Engineer: A methionine sits in a loop of our target, a bacterial methionine--tRNA ligase, with the binder's sheet lying against it. The target sequence is MAEVVAAEPVPKSKKLLKLTVSLGEEQRTMVAGIAEHYAPADLVGKKVVVVVNLEPAKLMGVESNGMVLAGSADGKLAVLTLDRDLPPGAKVR

The starting 90-residue minibinder is MSTEEKVRLVLEEFDRVERVAREDGSIAVKSARLRFDVNGRIIDVEPEVERVAGEYLFWLRIWRGDVVILEGVNTARNMGRFLREWLRAN

Backbone model:
Amino acid sequence: MAEVVAAEPVPKSKKLLKLTVSLGEEQRTMVAGIAEHYAPADLVGKKVVVVVNLEPAKLMGVESNGMVLAGSADGKLAVLTLDRDLPPGAKVR
Amino acid sequence: MSTEEKVRLVLEEFDRVERVAREDGSIAVKSARLRFDVNGRIIDVEPEVERVAGEYLFWLRIWRGDVVILEGVNTARNMGRFLREWLRAN
């Protein structure tokens, strides 16, 4: 689990947001393809499921150290979260 | 089919759709869904490449029926890493 500390658009992309997320003792930047469904202000403070054991990447020139997971149906997208509040850095699965 | 064979097929599809997008200039190229039996559960894996401002972004969607149960954006290499671990956990 990660908590979104900050969110901002990625230049030249209508689909990407740059997220700064907390995993408890550390923060990471992740690029997420959710901008068509979420405004940056909607995400700050939200707890989301992330994948962390990935190689560092740059997407549209923005560093991404992990991946935010979402699901979708019928043209609607939602980020994955837990139905109970757990601290940032809590493991999922 | 082994986990490593499933991952290999998905990575090959990422390479193929990237080549198609480069060759014909398409904004987005989706693979046909790759159907796998994972411990008696049928899932579809769908690679896609999208060109945005001259760069290529790779999307992975895992379908169960008509619902995308997981999706994300990253490099193709990281999608292979993610998929391998996901398949091992399921």

Analyst: That residue is target Met60. All the structures and binding outcomes here are computed predictions, not measurements.

Engineer: The first round is M79Q. Met79, in the binder's second helix, rests against target Met67. Does the target get a stronger partner?

Analyst: No, a predicted equivalent. Glutamine keeps the contact, so methionine seems dispensable here. The starting design remains the current lead.

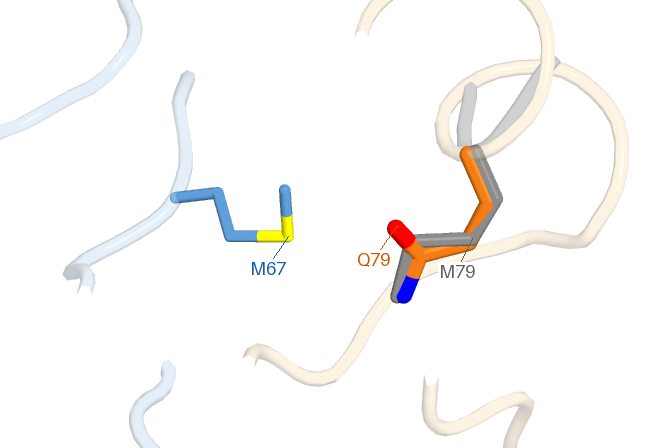
M79Q beside target Met67, with the old side chain gray, the new one orange and the target blue. Throughout, dashed lines are the polar contacts of just the one model drawn; the text goes by what most predictions agree on, which may be fewer bonds.

Engineer: Would swapping to E55K/V68T/N74R improve our hit? In the binder's sheet, Glu55, Val68 and Asn74 hydrogen-bond to target Met60, Ser72 and Gly66, respectively.

Analyst: No, a large predicted setback, with no reliable placement. Charge reversal and a bulky arginine may disrupt those bonds, but their effects can't be separated.

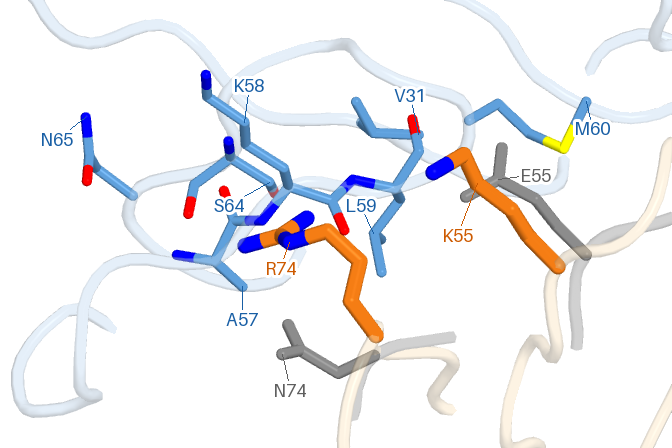
N74R and E55K, laid onto the earlier pose, near target Val31, Leu59 and Met60.

Engineer: Evaluate V68A/L70T. In the binder's fifth strand, Val68 pairs with target Ser72 and Leu70 touches target Leu69.

Analyst: It probably matches the current lead. Ala68 loses side-chain packing but keeps the backbone bond, which may matter more. Thr70 still reaches target Leu69.

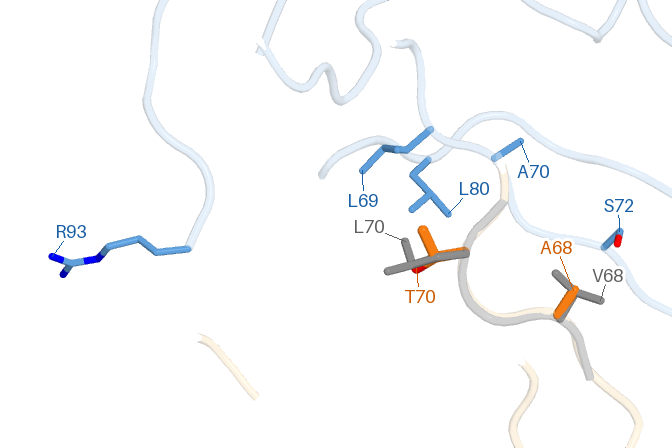
L70T and V68A near target Leu69, Ala70 and Ser72.

Engineer: Explain what V52I/E71A/N74S does. Binder Val52 touches target Ser13 and Met60, Glu71 bonds to target Ala70 and Ser72, and Asn74 to target Gly66.

Analyst: It impairs predicted binding. Ile52 loses target Ser13, Ala71 keeps only its backbone pairing, and Ser74 loses its bond. Shortening the polar side chains plausibly costs reach.

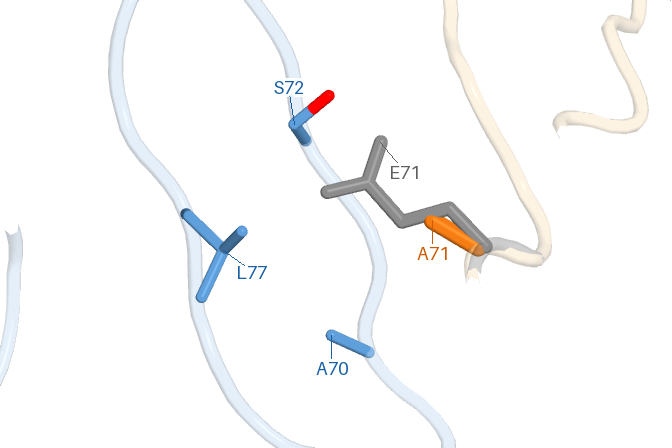
E71A near target Ala70, Ser72 and Leu77.

Engineer: Is E55L/V68T a stronger partner? Binder Glu55 bonds to target Met60's backbone, and Val68 lies against target Ser72.

Analyst: No, a weaker one in the model. Thr68 adds a hydrogen bond to target Ser72, but Leu55 can only nestle against Met60. Its missing polar group is the likelier cause.

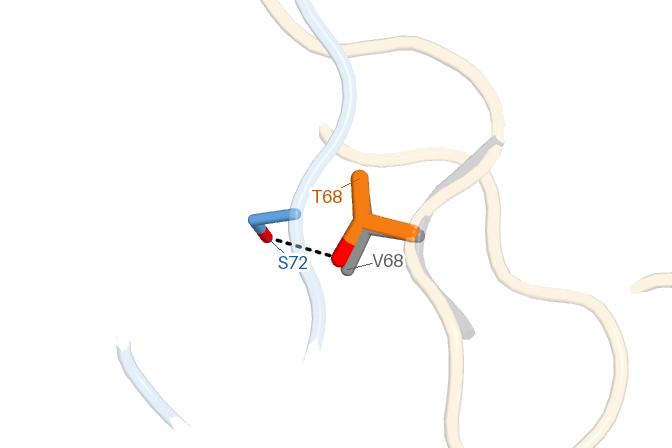
V68T beside target Ser72.

Engineer: Would E50D/E71N be an improvement? Binder Glu50, in the third strand, lies along target Lys15 in a salt bridge; Glu71 bonds to target Ser72.

Analyst: No, a predicted setback. Asp50 keeps the bridge without the packing, Asn71 loses that bond, and binder Phe82 leaves target Leu69. Both replacements may be too short.

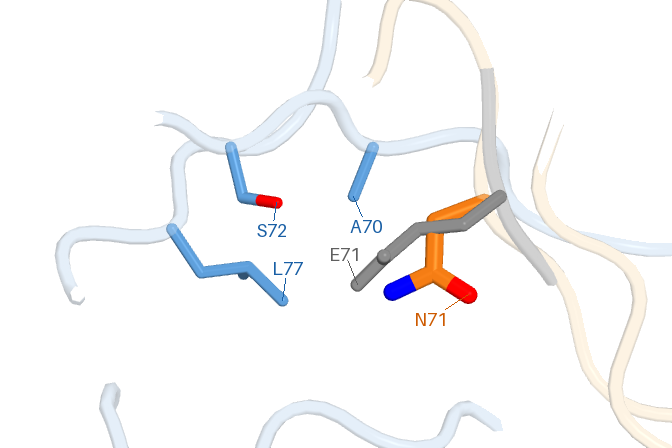
E71N near target Ala70, Ser72 and Leu77.

Engineer: How does A28S/M79Q compare? Binder Ala28 is in a loop without steady target contact; Met79 touches target Met67.

Analyst: It probably matches the current lead. Ser28 makes no lasting contact either, and Gln79 again preserves the packing.

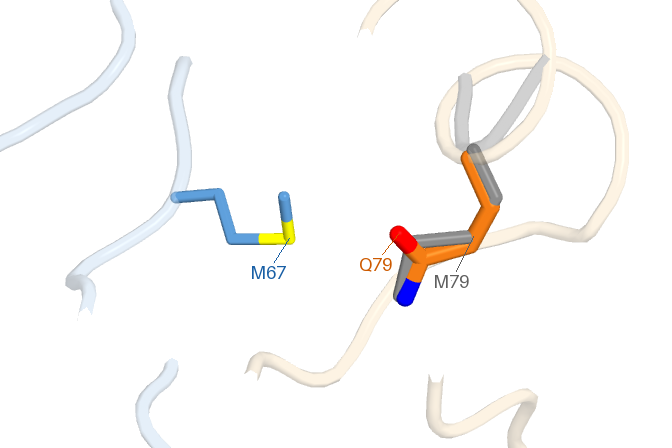
M79Q beside target Met67.

Engineer: What does V67Q/I69L do? In the binder's fifth strand, Val67 touches target Ala73, while Ile69 grazes target Ala70, Gly71 and Leu80.

Analyst: It leaves predicted binding unchanged. The same contacts persist, suggesting tolerant positions.

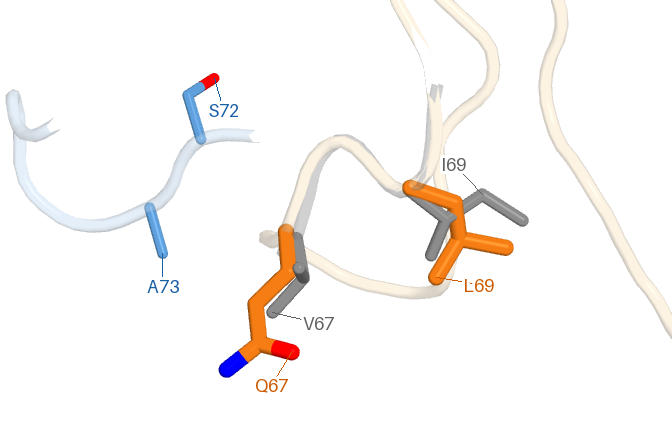
V67Q and I69L near target Ser72 and Ala73.

Engineer: Does L70A/E71Q/M79Q make a stronger partner? Binder Leu70 touches target Leu69, Glu71 bonds to target Ala70 and Ser72, and Met79 meets target Met67.

Analyst: Yes, a predicted stronger partner, and it becomes the current lead. Binder Ala70 gives up target Leu69, Gln71 and Gln79 keep their contacts, and Asn74 gains target Met67. Glutamine offers glutamate's reach without its charge, which may help, but no mutation can claim the gain alone.

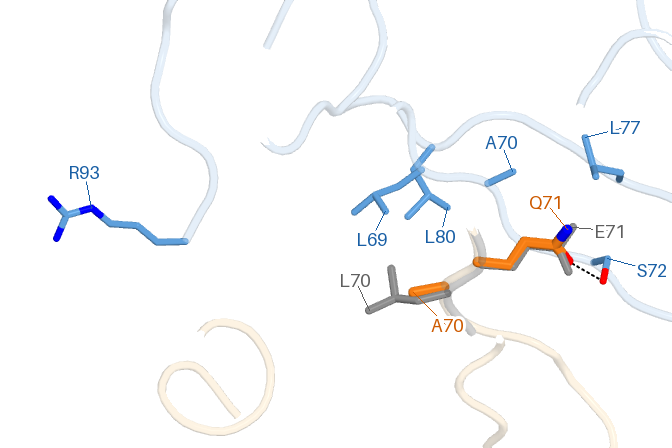
E71Q and L70A near target Leu69, Ala70 and Ser72.

Engineer: Would switching to V73T/F82Y help? Binder Val73 touches target Ala32, and Phe82, in the second helix, sits against target Val51, Met67 and Leu69.

Analyst: No, a modelled setback. Tyr82 keeps its partners, but Thr73 loses Ala32. Binder Ala53 gains target Met60, while Leu57, Trp59 and Asn74 shed contacts. Hydroxyls may suit these nonpolar surfaces poorly.

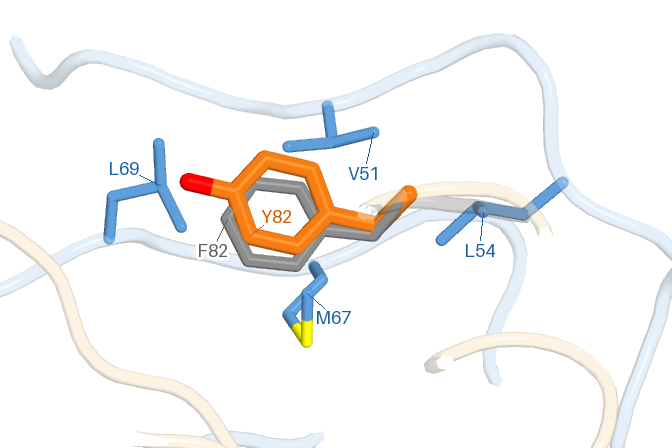
F82Y near target Val51, Leu54, Met67 and Leu69.

Engineer: Evaluate Q71S/N78S. Binder Gln71 bonds to target Ala70 and Ser72; Asn78 touches target Leu54 and bonds to target Glu55's backbone.

Analyst: It probably underperforms the current lead. Ser71 bonds only to target Ala70, and Ser78 retains only Leu54. Binder Arg77 and Arg81 also lose packing against target Glu55. Serine looks too short.

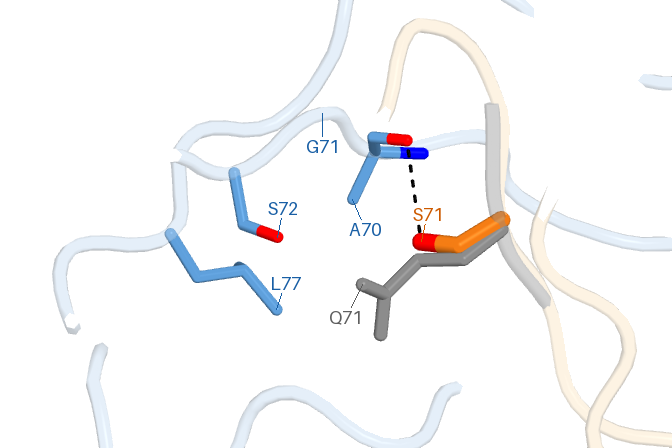
Q71S near target Ala70, Gly71 and Ser72.

Engineer: Explain the effect of E50D/E55L/R81E. Binder Glu50 bridges to target Lys15, binder Glu55 bonds to target Met60, and Arg81 bridges to the target's own Glu55.

Analyst: It severely impairs predicted binding, leaving no trustworthy complex. Glu81 would face a like charge, though both other mutations also appear in earlier weakened variants.

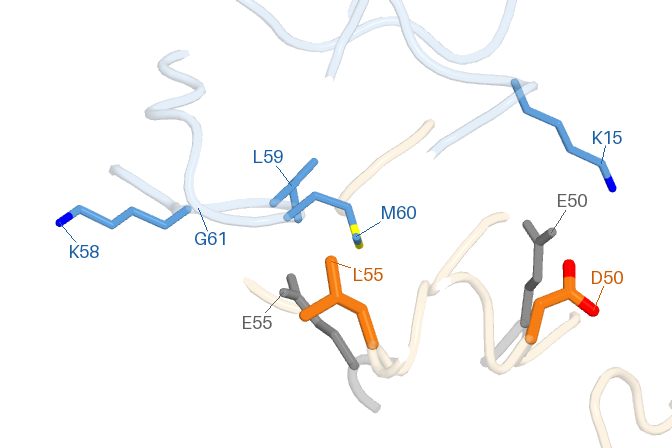
E55L and E50D, laid onto the earlier pose, near target Lys15 and Met60.

Engineer: Is L57T/F82L a stronger partner? Binder Leu57, in the fourth strand, touches target Leu16, Leu59 and Met60; Phe82 covers target Val51, Met67 and Leu69.

Analyst: No, it's predicted weaker. Thr57 keeps only Leu59, Leu82 loses Leu69, and binder Glu55 loses its hydrogen bond. Smaller side chains probably underfill these hydrophobic patches, although binder Trp59 and Val73 pick up target Leu16.

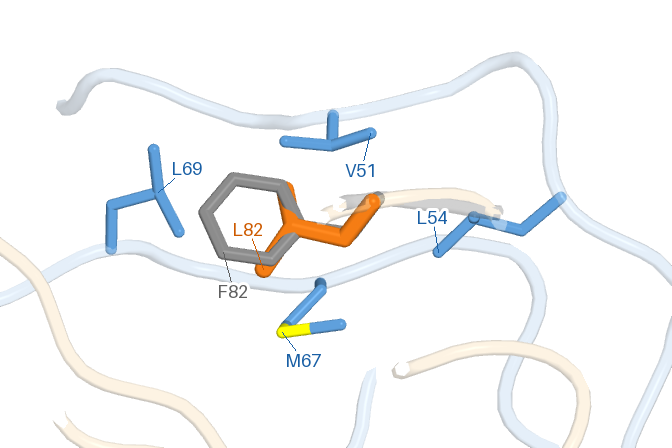
F82L near target Val51, Met67 and Leu69.

Engineer: Would V52A/L57E/E85I improve our hit? Binder Val52 and Leu57 both touch target Met60, while Glu85 skims target Asn53.

Analyst: No, a major predicted setback, with no dependable binding mode. Burying a charge at 57 among the target's leucines is a plausible cause, though it isn't isolated.

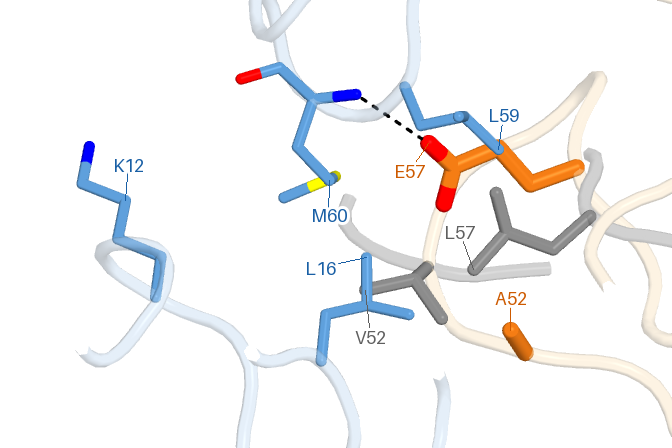
L57E and V52A near target Leu16, Leu59 and Met60.

Engineer: How does A53P/E55D/I69R compare? Binder Ala53, in a loop, brushes target Met60, Glu55 bonds to it, and Ile69 grazes target Ala70 and Leu80.

Analyst: It probably matches the current lead. Pro53 and Arg69 remain peripheral, and Asp55 keeps the bond, so a shorter acid can apparently serve here.

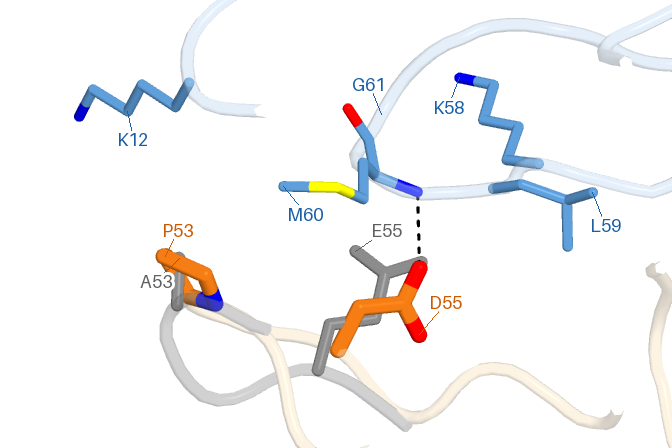
E55D and A53P near target Lys12, Leu59 and Met60.

Engineer: What does N78A do? Binder Asn78 touches target Leu54 and Glu55, bonding to the latter's backbone.

Analyst: It impairs predicted binding. Alanine keeps only Leu54, binder Arg81 shifts its packing from target Glu55 to Asn53 and Leu54, and binder Asn74 leaves target Met67. As a lone mutation, it suggests the amide anchors this helix.

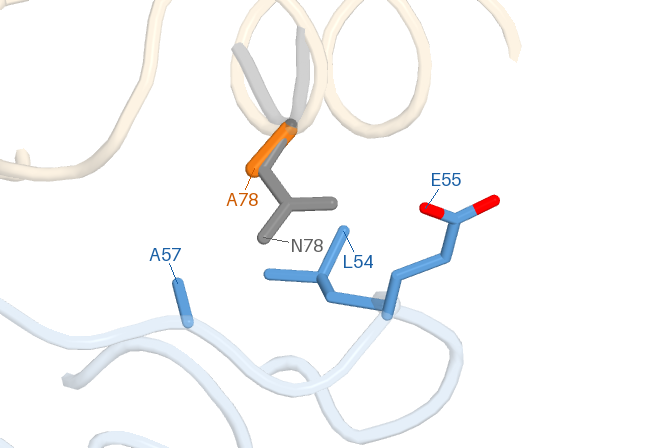
N78A near target Leu54, Glu55 and Ala57.

Engineer: Does T3I/A21L give a stronger partner? Binder Thr3 and Ala21, in the first helix, have no steady target contact.

Analyst: Yes, a stronger one by prediction, and both join the current lead. Neither new residue holds the target, though binder Trp59 gains target Leu16. The contacts don't explain how.

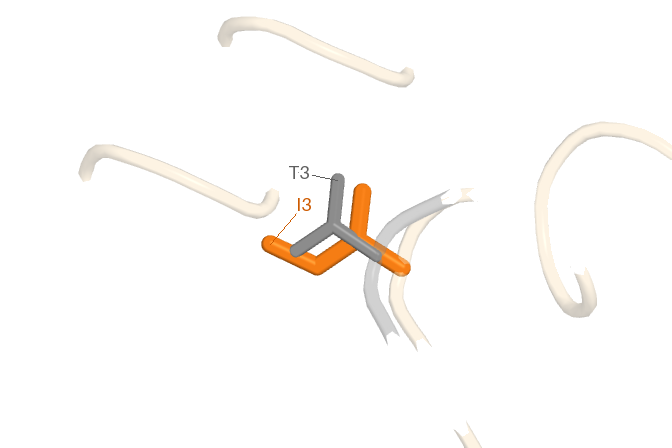
T3I, with no target residue close enough to draw.

Engineer: Would swapping to E55D/Q71N/Q79H help? Binder Glu55 bonds to target Met60, Gln71 to target Ser72, and Gln79 touches target Met67.

Analyst: No, a computed setback. His79 keeps its contact, but both bonds disappear and binder Leu57 loses target Leu59. Asn71 again seems too short, and Asp55's bond looks dependent on context.

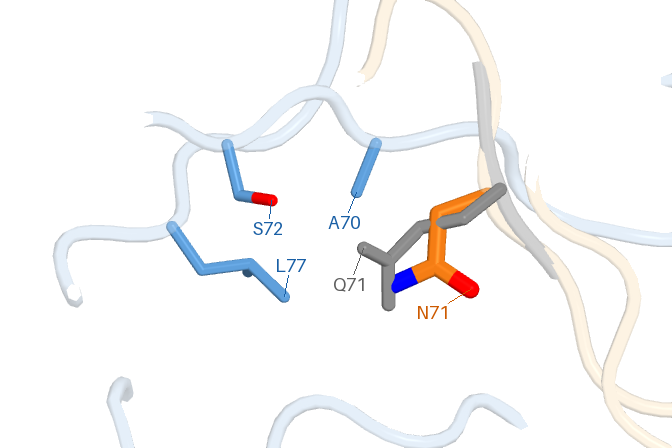
Q71N near target Ala70, Ser72 and Leu77.

Engineer: Evaluate V29R. Val29, in the binder's first strand, makes no lasting target contact.

Analyst: It probably outperforms the current lead and replaces it. Arg29 lies near target Lys15, a like charge, while binder Ala53 gains target Lys12. A small shift may help, but the contacts offer no clear explanation.

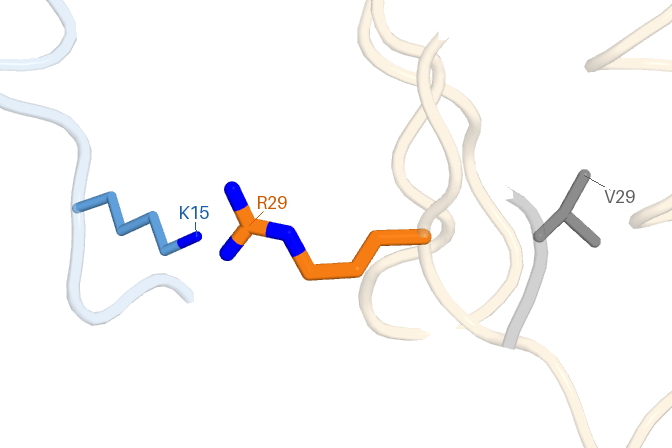
V29R near target Lys15, with the old binder laid onto the new pose.

Engineer: Which design is best overall?

Analyst: The one carrying T3I/A21L/V29R/L70A/E71Q/M79Q, predicted to bind far better than the start, with a confidently modelled interface. Its sequence is MSIEEKVRLVLEEFDRVERVLREDGSIARKSARLRFDVNGRIIDVEPEVERVAGEYLFWLRIWRGDVVIAQGVNTARNQGRFLREWLRAN

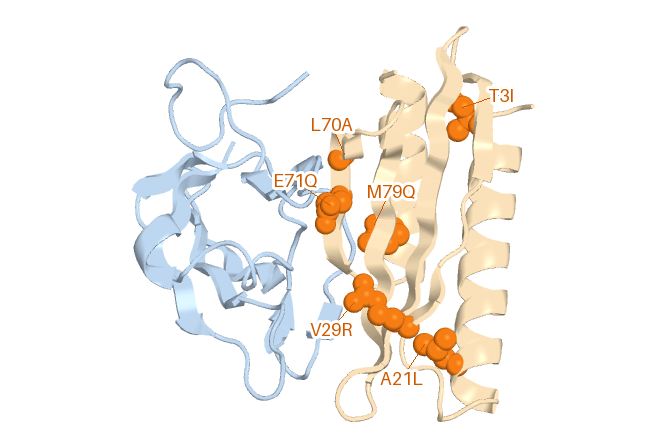
The final complex, target pale blue and binder pale orange, with side chains that differ from the start as orange spheres.

Engineer: So what does this target want from a binder?

Analyst: The predictions favor backbone pairing from binder positions 68 and 71 to target Ser72 and Ala70, with a glutamine-length polar side chain at 71. They favor hydrophobic cover: binder Leu57 against target Leu16, Leu59 and Met60, Trp59 and Val73 nearby, and Phe82 over target Val51, Met67 and Leu69.

Around that, they favor binder Glu55, Asn74 and Asn78 bonding to the target's backbone, Glu50 facing target Lys15, and Arg77 and Arg81 facing target Glu55. Binder positions 67, 69, 70 and 79 look more forgiving.

They argue against shortening the polar anchors at 71, 74 and 78, shrinking or charging the hydrophobic contacts at 57 and 82, and reversing charge at binder 55 or 81. Most of that evidence comes from combined mutations, with Asn78 the clearest individual case.